Interviewer: The target is the Pyrobaculum protein annotated "Conserved within P. aerophilum".

Target sequence: MKYLVLYLKPCSKMPRDAYAYLGFQINNGKVKHLVATSRGLETVTSRCEECIFYKLASSSYVYGQPAIVGGKLKVIVSDNRAVRRLISQHLPQVVKVVEMRHTGLIITDRQREVLLSLANGHNLTTVARQNNVSKVAVYKMFKTALRKLSLILA

Starting minibinder: SSDEIELEKQLKAAGEVIKRQLEKHEDEDDEDEMDKEVEEILQELKDHGLKGAFEKAVDLVQSFLQ

Designer: All structures and changes in binding here are predictions, not measurements.

Interviewer: The first round makes I18N and K51M in the binder. I18 rests against target L146, L149 and S150, and K51 hydrogen-bonds to target N120. What happens?

Designer: Predicted binding is weaker. N18 keeps only L146, and M51 trades the hydrogen bond for contact with target A119. Asparagine probably suits the leucine patch poorly.

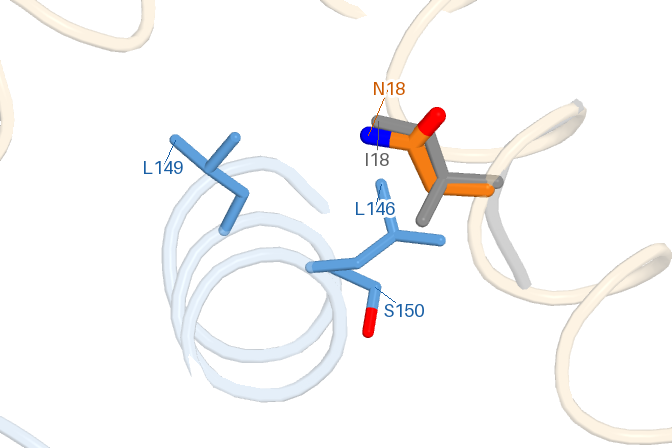
I18N beside target L146, L149 and S150, with the old binder overlaid on the new pose, the old side chain gray, the new orange and target residues blue. In every panel, a dashed line is a polar contact in that particular model; the discussion ignores those that don't recur across predictions.

Interviewer: What about E37P with F54I? E37 bonds to target Y139 and K143, while F54 covers target L115, A119, L146 and L149.

Designer: The modelled interface deteriorates sharply. P37 merely rests on Y139, I54 retains only L115, and binder D27 loses its salt bridges to target K143 and R147. Proline may distort the second helix, and isoleucine lacks the ring's reach.

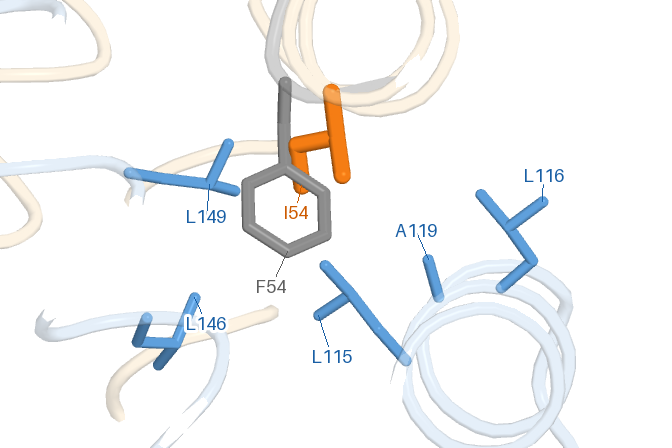
F54I with target L115, L116, A119, L146 and L149.

Interviewer: Next come K12H and A57G. K12 contacts target V69 and hydrogen-bonds to the backbone of target I68; A57 meets target L153.

Designer: This pair outperforms in silico and becomes the parent sequence. H12 loses the hydrogen bond but lies against target V69 and A154. G57 only grazes the target, yet binder V58 gains target L149, so the third helix may settle closer.

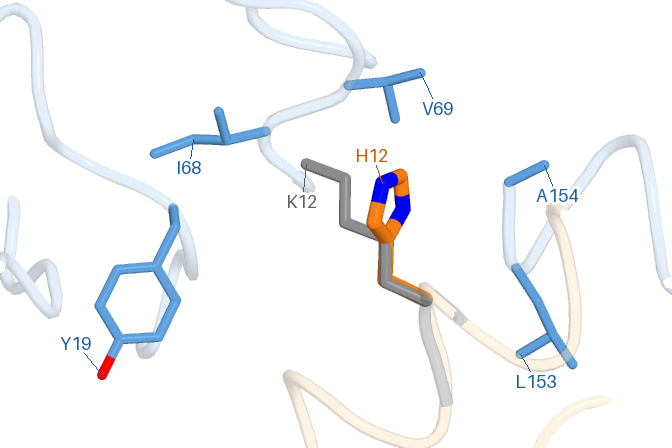
K12H with target Y19, I68, V69, L153 and A154.

Interviewer: And K9L with L42F? K9 lies on target Y19, and L42 on target L118, A119 and F142.

Designer: Predicted binding is much stronger, and both carry forward. L9 contacts target L22 instead, binder I5 gains target L34, and F42 keeps the same partners. The first helix seems to benefit from hydrophobic contact with the target's strands, though neither substitution is isolated.

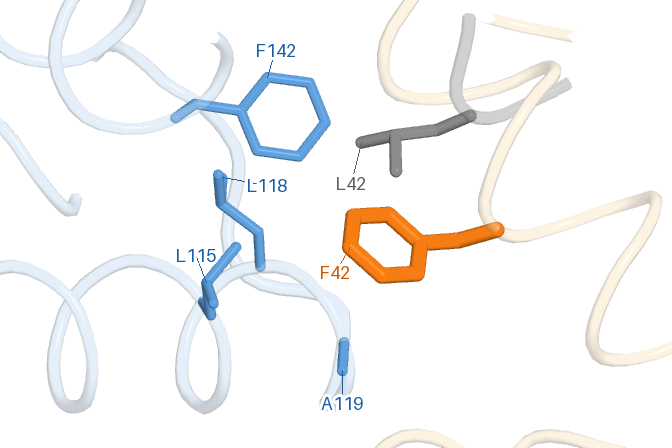
L42F with target L115, L118, A119 and F142.

Interviewer: How do V61I and Q62I fare? V61 sits among target I107, L149, I152 and L153. Q62 hydrogen-bonds to target D109 and the I107 backbone.

Designer: They are predicted to weaken binding greatly. I61 loses L153, and I62 just leans on target R112. Isoleucine's side chain cannot replace glutamine's hydrogen bonds, and position 61 may have little spare room.

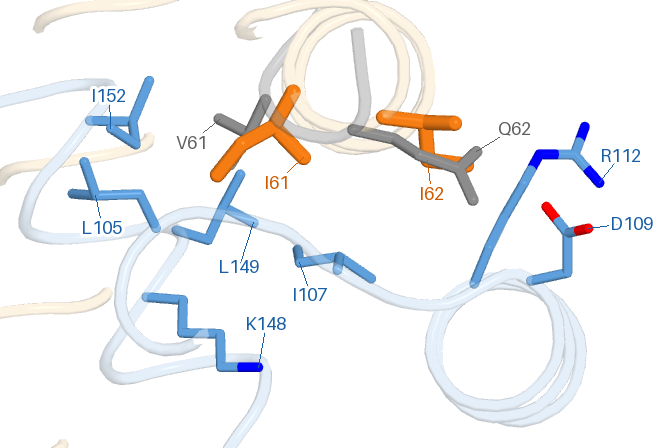
V61I and Q62I with target residues including I107, D109, R112, L149 and I152.

Interviewer: Now E28K and F42L. E28's backbone bonds to target Y139, and F42 touches target L118, A119 and F142.

Designer: Predicted binding is essentially unchanged, so the parent sequence stays. Both positions keep their contacts. Leucine apparently serves at 42, which hints that K9L mattered more earlier, although E28K clouds the comparison.

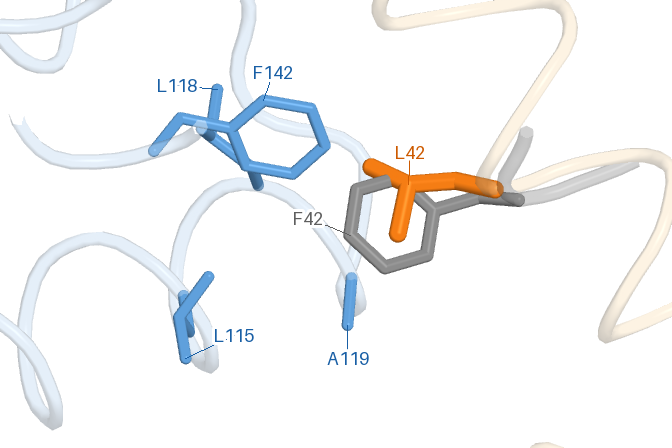
F42L with target L115, L118, A119 and F142.

Interviewer: Then E8P and V38L? E8 brushes target L22 and Q65, while V38 nestles against target L118, L124 and F142.

Designer: The variant underperforms in silico. P8 only skims L22, and L38 adds target Y139, but binder I5 loses target L34. Proline could disturb the first helix, or leucine could crowd its site.

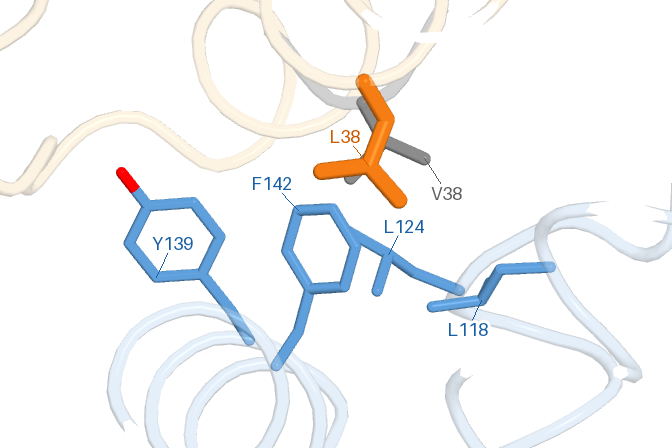
V38L with target L118, L124, Y139 and F142.

Interviewer: The next round pairs K19F with E28A. K19 hydrogen-bonds to the backbone of target A154, and E28 contacts target Y139.

Designer: The modelled interface deteriorates. A28 preserves the backbone bond to Y139, but F19 hardly reaches target S150. A154 ends the target chain as shown, and lysine likely suits that terminus better than a nonpolar ring.

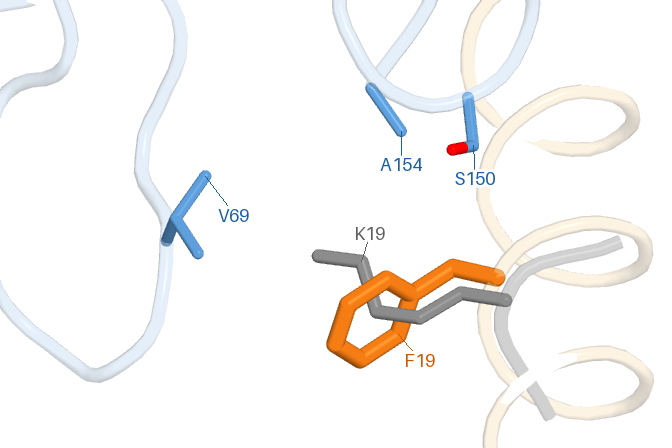
K19F with target V69, S150 and A154.

Interviewer: What of L11R with K19H? L11 is in faint contact with target L153, and K19 has that A154 bond.

Designer: Binding is predicted to weaken. R11 remains peripheral, and H19 bonds to target S150 instead. Both replacements at 19 give up A154, suggesting that lysine's reach and charge matter.

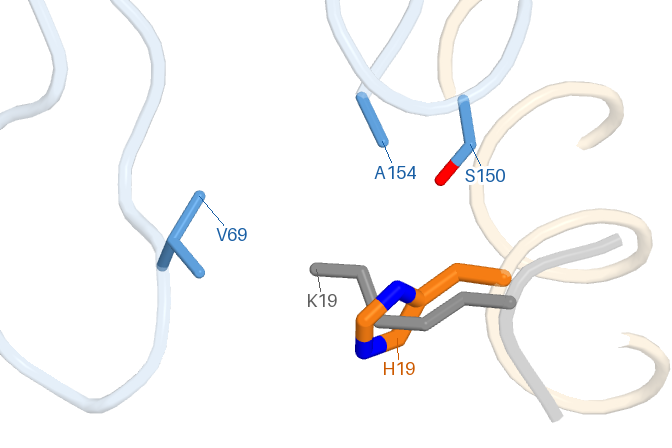
K19H with target V69, S150 and A154.

Interviewer: Consider F54Y and L65V. F54 spans target L115, A119, L146 and L149; L65 touches target Y3, Y63, H102 and L105.

Designer: Together they underperform in silico. Y54 hydrogen-bonds to the L115 backbone but loses L146, and the shorter V65 loses Y63. The new bond perhaps cannot repay the cost of burying a hydroxyl and shedding packing.

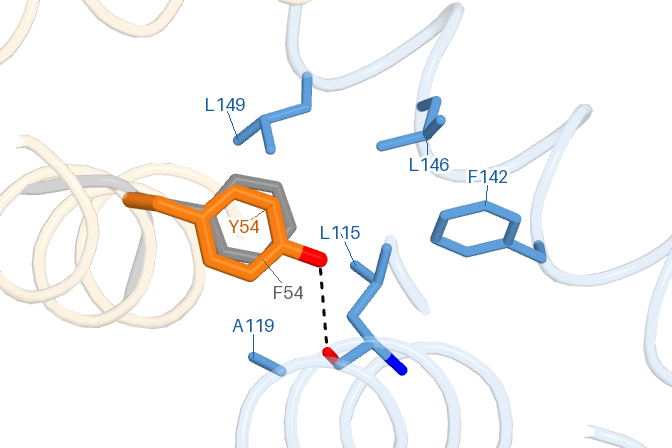
F54Y with target L115, A119, F142, L146 and L149.

Interviewer: And M34F with F42G? M34 rests on target Y139, and F42 on target L118, A119 and F142.

Designer: Predicted binding is weaker. F34 adds target V136, but G42 scarcely touches A119, and binder D27 loses both salt bridges. Glycine probably leaves a hollow that either leucine or phenylalanine fills.

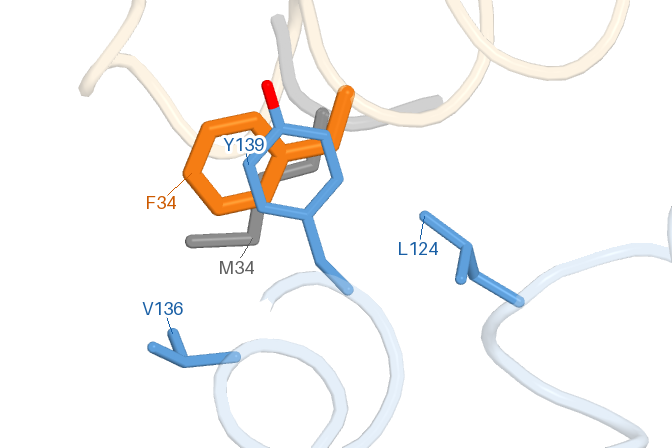
M34F with target L124, V136 and Y139.

Interviewer: Next are G15W and K51S. G15 lies lightly against target S150, L153 and A154, and K51 bonds to target N120.

Designer: The modelled interface deteriorates badly. W15 contacts those three and target L149, but binder I18 loses L149 and S150, and S51 has no lasting partner. Tryptophan may wedge the helices apart, displacing existing packing.

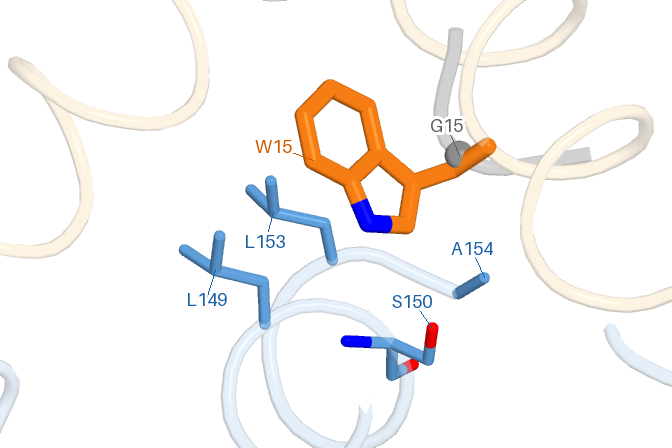
G15W with target L149, S150, L153 and A154.

Interviewer: What follows from F54L and D59K? F54 occupies the patch around target L115 and L149, and D59 pairs with target R112.

Designer: Predicted binding is far weaker. L54 makes only glancing contacts, and K59 finds no stable partner, plausibly repelled by the arginine. Every replacement for F54 loses packing, though each comes with another substitution.

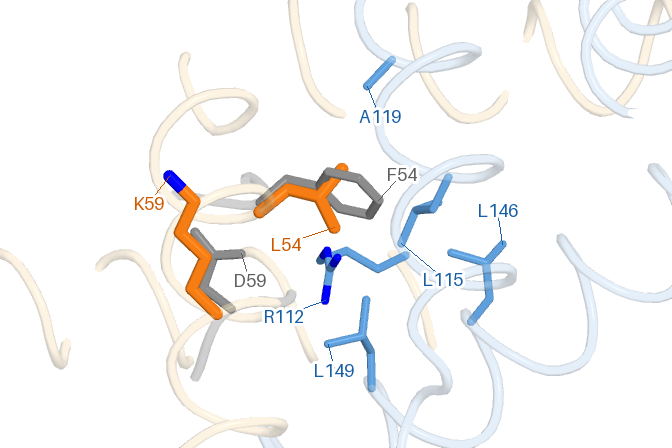
F54L and D59K with target R112, L115, A119, L146 and L149.

Interviewer: How about D35E with I41V? D35 forms a salt bridge with target K135, and I41 touches target F142.

Designer: The modelled interface improves, giving a new parent sequence. E35 leaves K135 and hydrogen-bonds to the backbone of target L124, while V41 contacts both F142 and target L146. Binder V61 also gains a backbone bond with target I107. Glutamate's reach and valine's compactness may allow a closer fit.

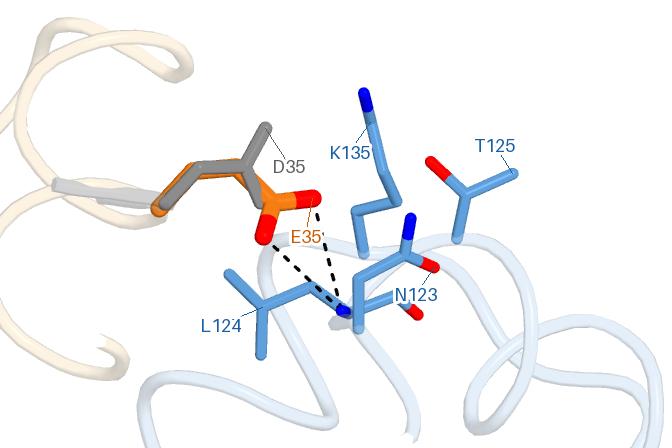
D35E with target N123, L124, T125 and K135.

Interviewer: Now E8R and F64Y. E8 hydrogen-bonds to target Q65, and F64 sits among target Y63, I76, L105, I106 and I152.

Designer: These are predicted to weaken binding. R8 touches target L22 and Q65 without the bond, and Y64 contacts only target G64 and I152. The hydroxyl probably fits poorly in this hydrophobic pocket.

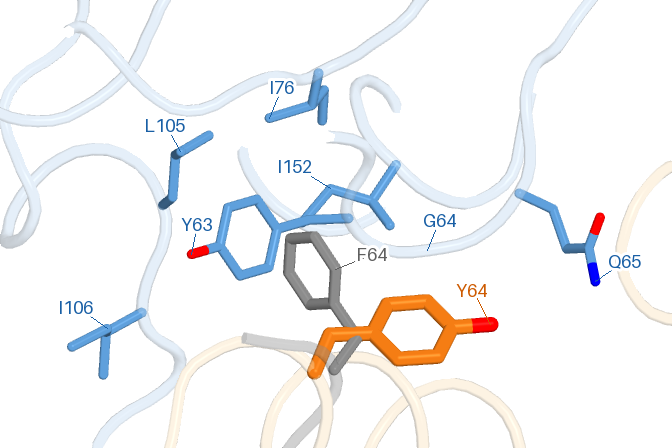
F64Y with target residues including Y63, G64, I76, L105, I106 and I152.

Interviewer: And L9V with V38L? L9 contacts target L22, and V38 contacts target L118, L124 and F142.

Designer: The pair underperforms heavily in silico. V9 shifts to target Y19, and binder I5 and H12 lose contacts with the strands. L38 again adds target Y139 without evident benefit. Valine may be too short at 9, and leucine too large at 38.

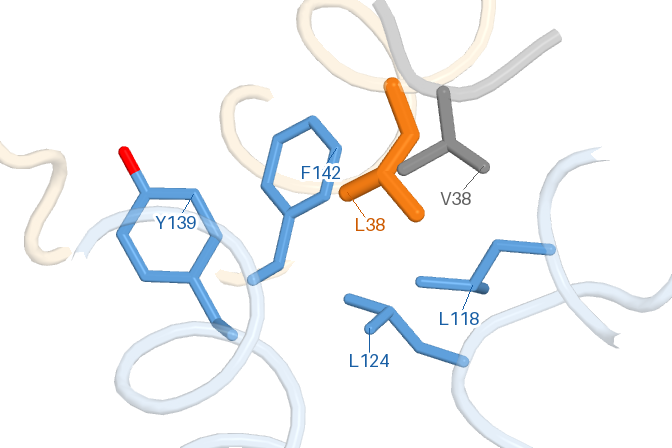
V38L with target L118, L124, Y139 and F142.

Interviewer: What about E37P with V41I? E37 bonds to target Y139 and K143, and V41 touches target F142 and L146.

Designer: Predicted binding is much weaker. P37 keeps only packing on Y139, and I41 loses L146. Binder D27's salt bridges vanish, as in the earlier E37P round, suggesting that proline unsettles the neighbouring loop.

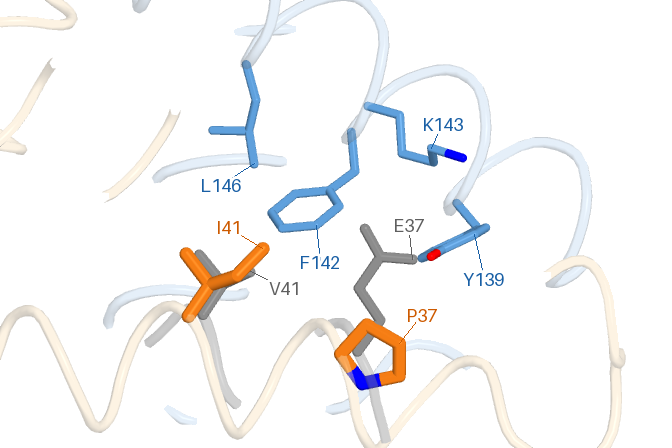
E37P and V41I with target Y139, F142, K143 and L146.

Interviewer: Which design is best overall?

Designer: The one carrying K9L, K12H, D35E, I41V, L42F and A57G, with far stronger predicted binding than the start.

Its sequence: SSDEIELELQLHAAGEVIKRQLEKHEDEDDEDEMEKEVEEVFQELKDHGLKGAFEKGVDLVQSFLQ

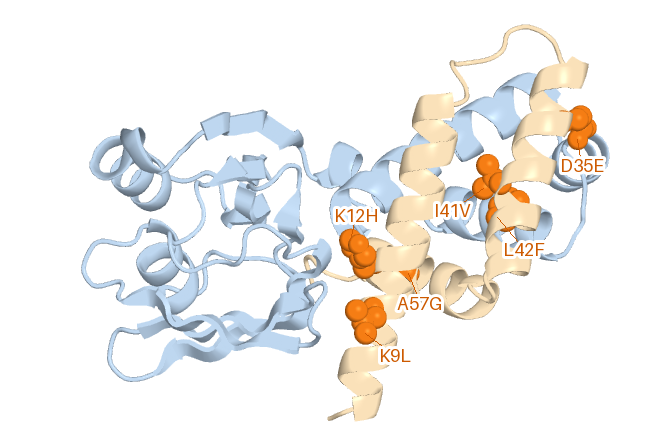
The final complex, with the target pale blue, the binder pale orange and the substituted side chains as orange spheres.

Interviewer: What does this target want from a binder?

Designer: With substitutions made in pairs, individual preferences are inferences. The predictions favor well-fitted hydrophobic side chains on the target's helices: binder I18, F54 and V61 around target L149, and V38, V41 and phenylalanine or leucine at 42 around target F142. Binder L9 suits target L22, while F64 and L65 cover the pocket near target Y63 and L105.

Around that core, they favor binder D27 and E37 at target K143, D59 at R112, Q62 at D109, and K19 and E35 at the backbones of target A154 and L124. They disfavor proline within helices, bulk at 15, glycine at 42, hydroxyls on the rings at 54 and 64, and positive charge facing target R112.